Biochemist: The target is a DUF4254 domain-containing protein from Nocardia arthritidis.

Target sequence: MGCDPVGDSSARDGGAVNSTLPTRYEVLQACRGELDSDHPLLAAARQLTRWHERRLVAGTSECPESASRKPEPDPASPVTGSPCGAAESRADLITRIDRWAEIHVPPVRGAAFVHTETLGSVLDRLAYLTAHAYTALAAHDEWELWFLWERLAELSCAYEDLVTELAAGRRRLPGTMI

Starting minibinder: SRELLEVLRELVEEARRSSRSVRRVAEFLYELFGDDDGDDEEPVRQAVRFLRRVLERDERRRRR

Predicted complex (target, then binder):
Amino acid sequence: MGCDPVGDSSARDGGAVNSTLPTRYEVLQACRGELDSDHPLLAAARQLTRWHERRLVAGTSECPESASRKPEPDPASPVTGSPCGAAESRADLITRIDRWAEIHVPPVRGAAFVHTETLGSVLDRLAYLTAHAYTALAAHDEWELWFLWERLAELSCAYEDLVTELAAGRRRLPGTMI
Amino acid sequence: SRELLEVLRELVEEARRSSRSVRRVAEFLYELFGDDDGDDEEPVRQAVRFLRRVLERDERRRRR
Repeated sequence: MGCDPVGDSSARDGGAVNSTLPTRYEVLQACRGELDSDHPLLAAARQLTRWHERRLVAGTSECPESASRKPEPDPASPVTGSPCGAAESRADLITRIDRWAEIHVPPVRGAAFVHTETLGSVLDRLAYLTAHAYTALAAHDEWELWFLWERLAELSCAYEDLVTELAAGRRRLPGTMI
Repeated sequence: SRELLEVLRELVEEARRSSRSVRRVAEFLYELFGDDDGDDEEPVRQAVRFLRRVLERDERRRRR
């Protein structure tokens, strides 16, 4: 029985903070770009949010404030221009999250329930809702604004519950073997 | 920004008397924007405007 309350000794060697599930607040702030973190999940969540933002802009071919756009031309290509994600698709980002989970979310034995979706899918949905809710907030679109923010609030609580249940051993992610 | 954050706080307090759904959204907005000491006030202003409309709509529904 170790004296130190650590979850994984290999994570201790390389970066203990980056081996634990981020909090609900950290995920939300990373999606907004308000949190600068080396955590692989937070970096992926931010990149997923940017992916959804670019797709949302590409879906609106009309832009009346083109004079206030950034000086770099971006011809609405879905996967262009990013050094870290120049060719990285949404599916690749989801896969990166799921690989992290396979390594760092411990296997659970016994009567644990299996969560219905992967961690990558959950973070992708948080990123989607963040991109759309903040766009709706800025555009003052009243019909979608309530719906998007209510859904975002609900999913953020569901993420927090998932983290709690995983830590307690009452739930496991799909595809994990004991 | 101090005045705007205080208005947001007051609206959240009013939202605590509303439906569970309205309270949840209001408290979520406050969690995200309530401690923002940033230079950009526009997100807080947008949140205040939104929450006022939600509370007005909820009050009208209760008075029917």

What is the site like?

Structural biologist: It is mostly helical, with a hydrophobic patch around target W146, W149 and L152, bordered by charged residues. The binder covers it with helices 2 and 3. All structures and binding changes here are computed, not measured.

Biochemist: Tell me if changing the binder's R to P at position 20 compromises binding.

Structural biologist: No, predicted binding is intact. Neither residue makes steady target contact from this spot in helix 2. The starting design remains the parent, our best so far.

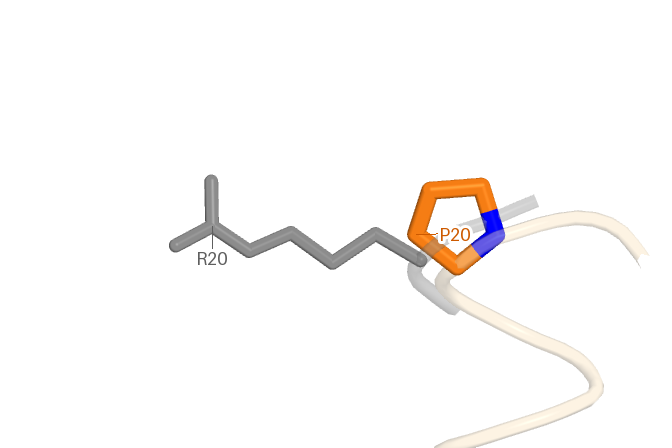
R to P at position 20, old side chain gray and new orange; target residues, blue in close-ups, are too distant to appear. In every panel, a dashed line is a polar contact in that particular model; the text counts only contacts that most of the models share.

Biochemist: With F to M at position 28, would binding get stronger?

Structural biologist: Yes, much stronger in the prediction, making this the parent. Methionine keeps the ring's contacts with target L28, W149, L152 and A153 but leaves S156. A slimmer, flexible chain probably fits this hollow better.

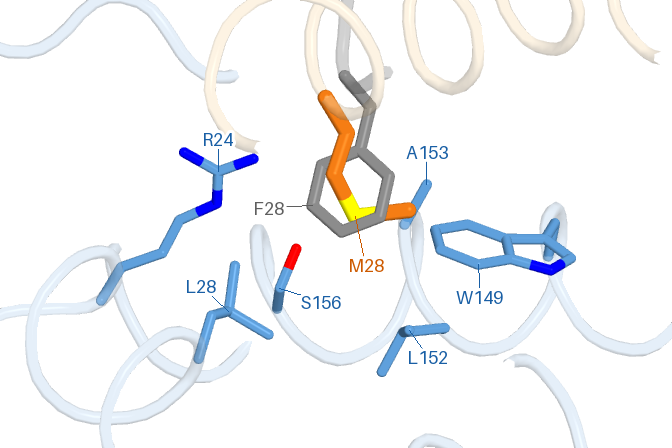
F to M at position 28, with target L28, W149, L152, A153 and S156.

Biochemist: Does the mutant with V to F at 25, A to P at 47, F to Y at 50 and R to Y at 53 outperform the parent?

Structural biologist: No, it is predicted to underperform badly, with no reliable placement. Binder V25 and F50 normally lie against target W146 and W149. Crowding there, or proline disrupting helix 3, could be responsible.

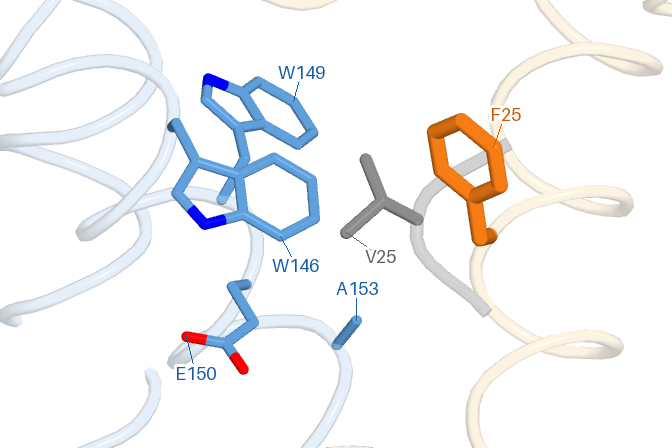
V to F at position 25, overlaid on the parent's pose, with target W146, W149 and E150.

Biochemist: Is binding better after L to M at position 29, or not?

Structural biologist: Not better; essentially unchanged in the model, so leucine stays. Both hydrophobic chains rest against target W149.

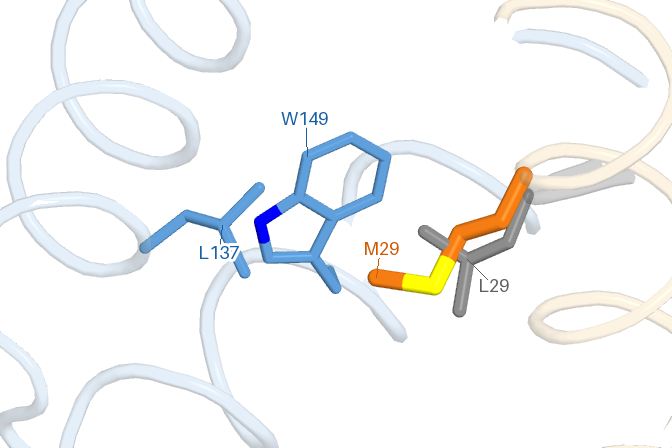
L to M at position 29, with target L137 and W149.

Biochemist: Tell me if binding suffers with S to A at 21, V to I at 25, L to V at 29 and Q to P at 46.

Structural biologist: Yes, predicted binding suffers severely, and the docking becomes uncertain. Alanine cannot make serine's hydrogen bond to target E150, and proline may distort helix 3 beside target L137, but no single change can be blamed.

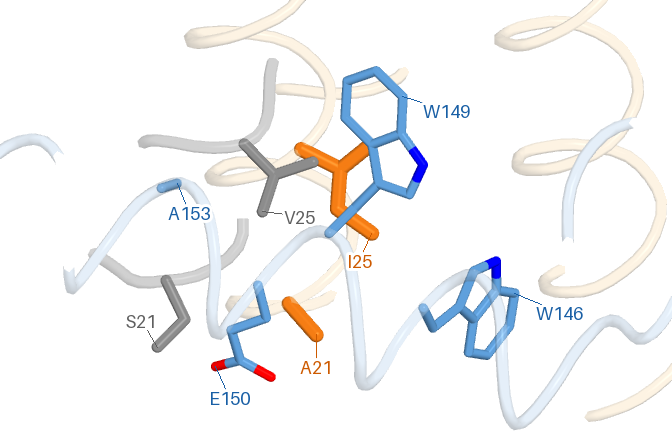
V to I at position 25 and S to A at 21, with target W146, W149 and E150.

Biochemist: Would D to E at position 39 strengthen binding?

Structural biologist: No, computed binding stays about the same, and the change is dropped. Neither acid in this loop holds on to the target.

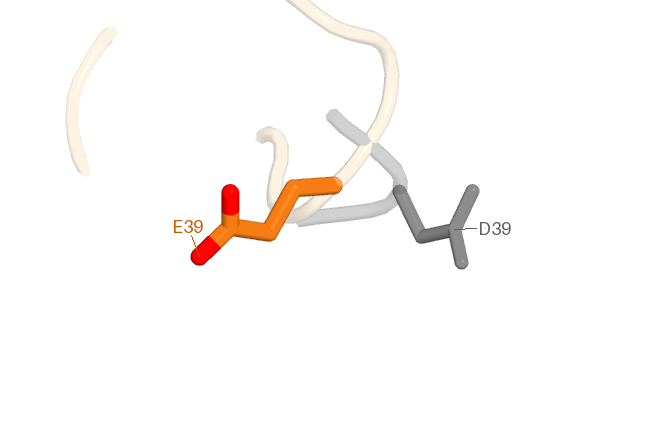
D to E at position 39, with no target residue near enough to draw.

Biochemist: Does L to E at position 29 beat the parent?

Structural biologist: No, it is predicted to fall far behind, without a dependable pose. Leucine and methionine both cover target W149, so burying a charge there is the likely problem.

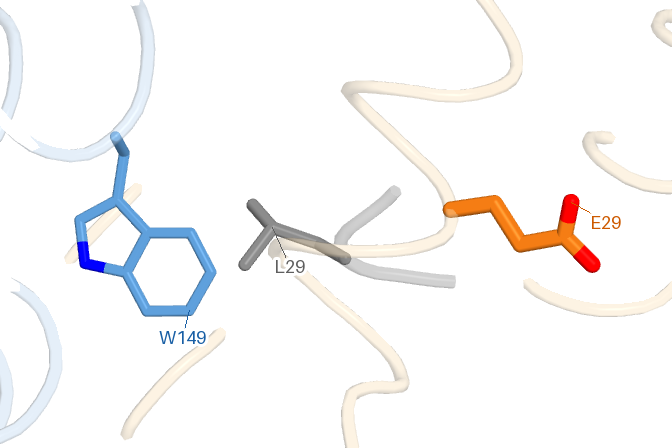
L to E at position 29, overlaid on the parent's pose, with target W149.

Biochemist: Is binding better after L to D at 4 and M to L at 28?

Structural biologist: Better, yes, by prediction, and both enter the parent. Leucine keeps target W149, L152 and A153 while releasing target L28, and binder R57 gains a salt bridge to target E142. Position 4 in helix 1 makes no lasting contact, so leucine is the likelier contributor, though that is unproven.

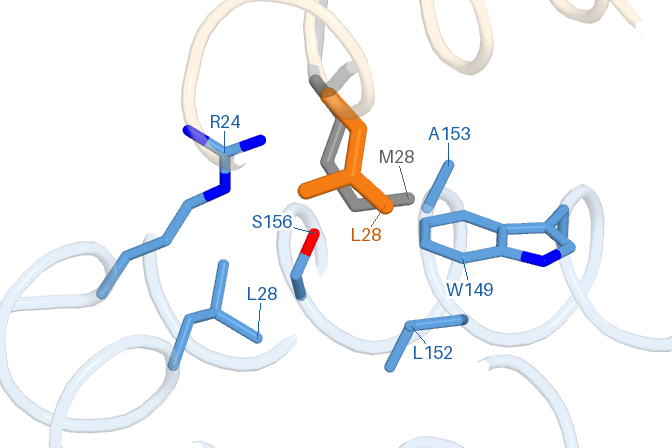
M to L at position 28, with target L28, W149, L152 and A153.

Biochemist: Tell me if L to F at 28 with F to I at 33 compromises binding.

Structural biologist: Yes, heavily, in the model. The ring at 28 reaches target L28 and S156 again, while isoleucine keeps target W149 but loses Y134 and L137. Binder S21 also loses its hydrogen bond to target E150. Both changes may hurt.

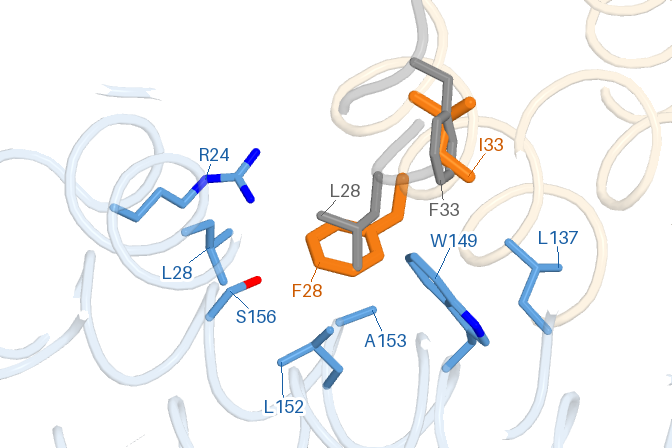
L to F at position 28 and F to I at 33, with target L28, L137, W149 and S156.

Biochemist: Would binding get stronger with L to Y at 28, F to R at 33, D to S at 35 and R to W at 53?

Structural biologist: No, it is expected to weaken sharply, and no convincing complex emerges. Arginine brings charge to the hydrophobic patch, tryptophan forfeits the salt bridge to target E142, and tyrosine adds bulk. Their effects cannot be separated.

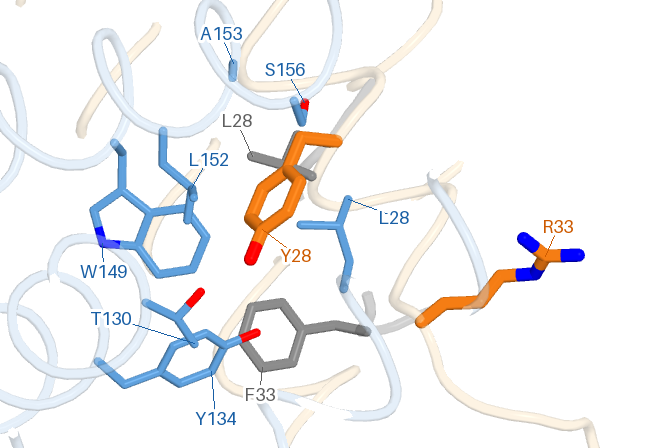
L to Y at position 28 and F to R at 33, with target Y134, W149 and L152.

Biochemist: Is it correct that R to Q at 24 with F to V at 33 outperforms the parent?

Structural biologist: Incorrect; it underperforms in the prediction. Glutamine touches target C157 as arginine does. Valine only grazes target Y134, whereas phenylalanine spans Y134, L137 and W149, so the missing ring is the likelier cause.

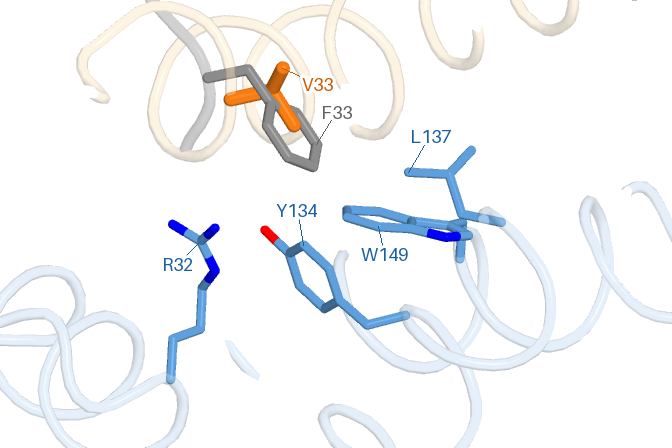
F to V at position 33, with target Y134, L137 and W149.

Biochemist: Is binding better after L to N at 5, E to R at 14, D to E at 39 and P to T at 43?

Structural biologist: Yes, predicted binding improves, and all four join the parent. Binder E39 now forms a salt bridge with target R32, though near the like-charged E34. Positions 5 and 14 stay off the interface, and 43 still just brushes target L137. Since E39 alone made no difference earlier, the bridge cannot simply take the credit.

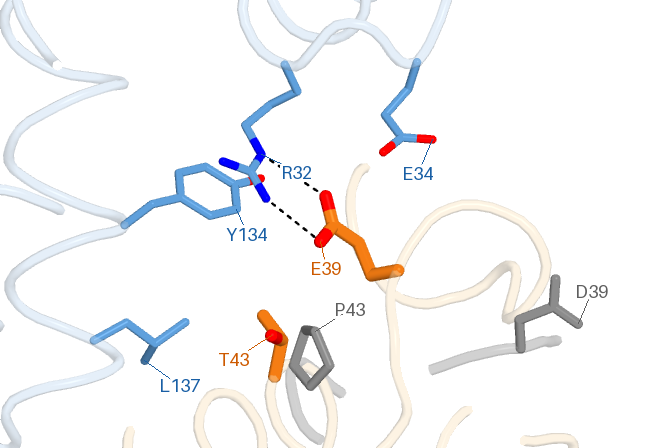
D to E at position 39 and P to T at 43, old binder overlaid on the new pose, with target R32, E34 and L137.

Biochemist: Tell me if S to P at position 21 compromises binding.

Structural biologist: No, modelled binding holds about level, so serine stays. Proline trades the hydrogen bond to target E150 for packing against W146, suggesting that bond is replaceable.

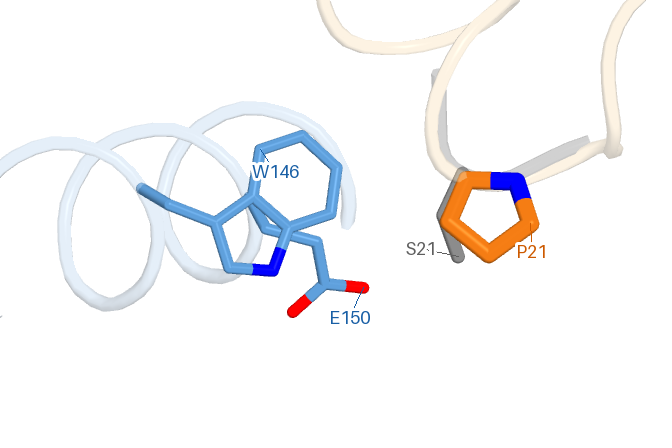
S to P at position 21, with target W146 and E150.

Biochemist: Would L to V at 28 with R to S at 49 strengthen binding?

Structural biologist: No, the prediction is about the same, and the parent stands. Valine retains target W149, L152 and A153. Serine gives up arginine's hydrogen bond to target H140, with no evident net cost.

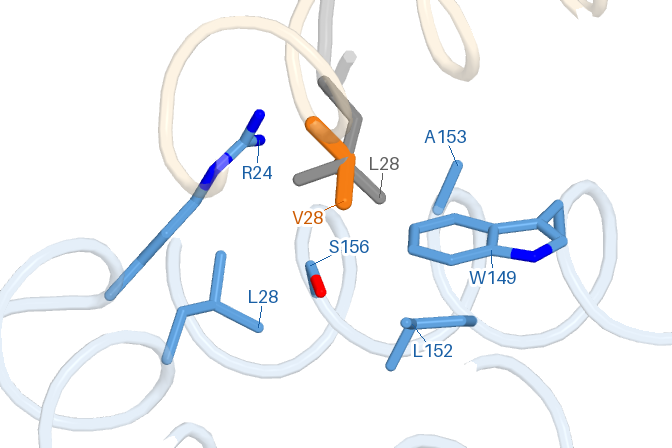
L to V at position 28, with target W149, L152 and A153.

Biochemist: Does L to Y at position 28, alone, outperform the parent?

Structural biologist: No, its predicted binding is far worse. Tyrosine additionally reaches target L28, but the binder shifts, and its V25 and L32 come off target W149. As with phenylalanine, the ring seems too bulky.

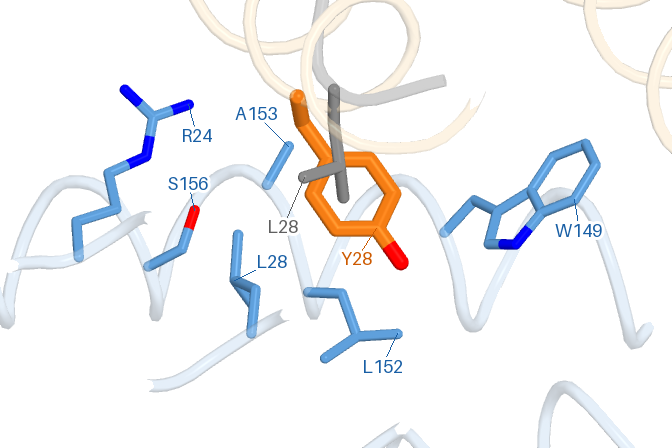
L to Y at position 28, with target L28, W149, L152 and A153.

Biochemist: Is binding better after L to M at position 29 in this parent?

Structural biologist: Not better; predicted binding is again similar. Methionine simply takes over leucine's contact with target W149, and is not kept.

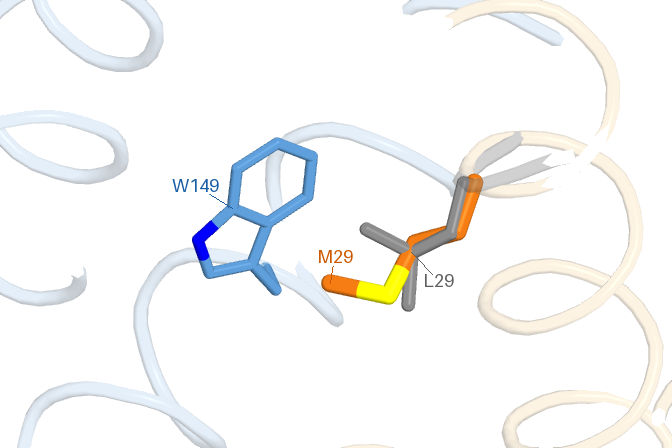
L to M at position 29, with target W149.

Biochemist: Which design comes out best?

Structural biologist: The current parent, carrying D4, N5, R14, L28, E39 and T43. It has a confidently modelled interface and is predicted to bind far better than the start.

Final sequence: SREDNEVLRELVERARRSSRSVRRVAELLYELFGDDDGEDEETVRQAVRFLRRVLERDERRRRR

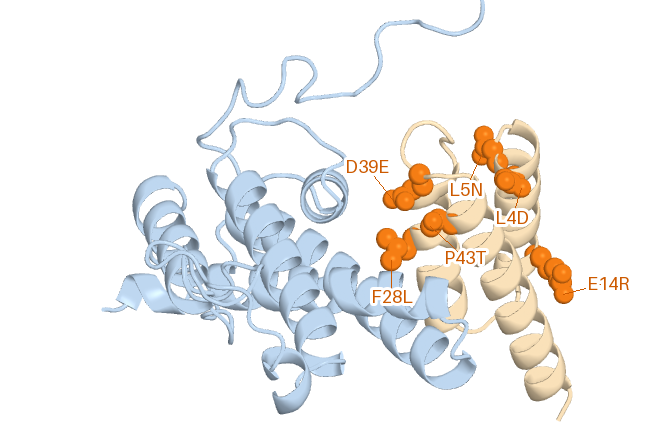
The final complex, target pale blue and binder pale orange, with side chains that differ from the start as orange spheres.

Biochemist: So what does this target want from a binder?

Structural biologist: The predictions favor a hydrophobic face around target W149, built from binder V25, L28, L29, L32, F33 and F50, with V54 against target W146. Position 28 prefers a nonaromatic chain: leucine, methionine or probably valine. Position 29 accepts leucine or methionine. Position 33 seems to need its phenylalanine, though it was only changed alongside other positions.

At the rim, binder E31, E39 and R53 pair with target R24, R32 and E142, although their individual worth is unsettled. The hydrogen bonds from binder 21 and 49 look dispensable.

The predictions argue against rings at 28 and an acid at 29. Less certainly, they disfavor smaller or charged residues at 33 and prolines at 46 or 47 in helix 3.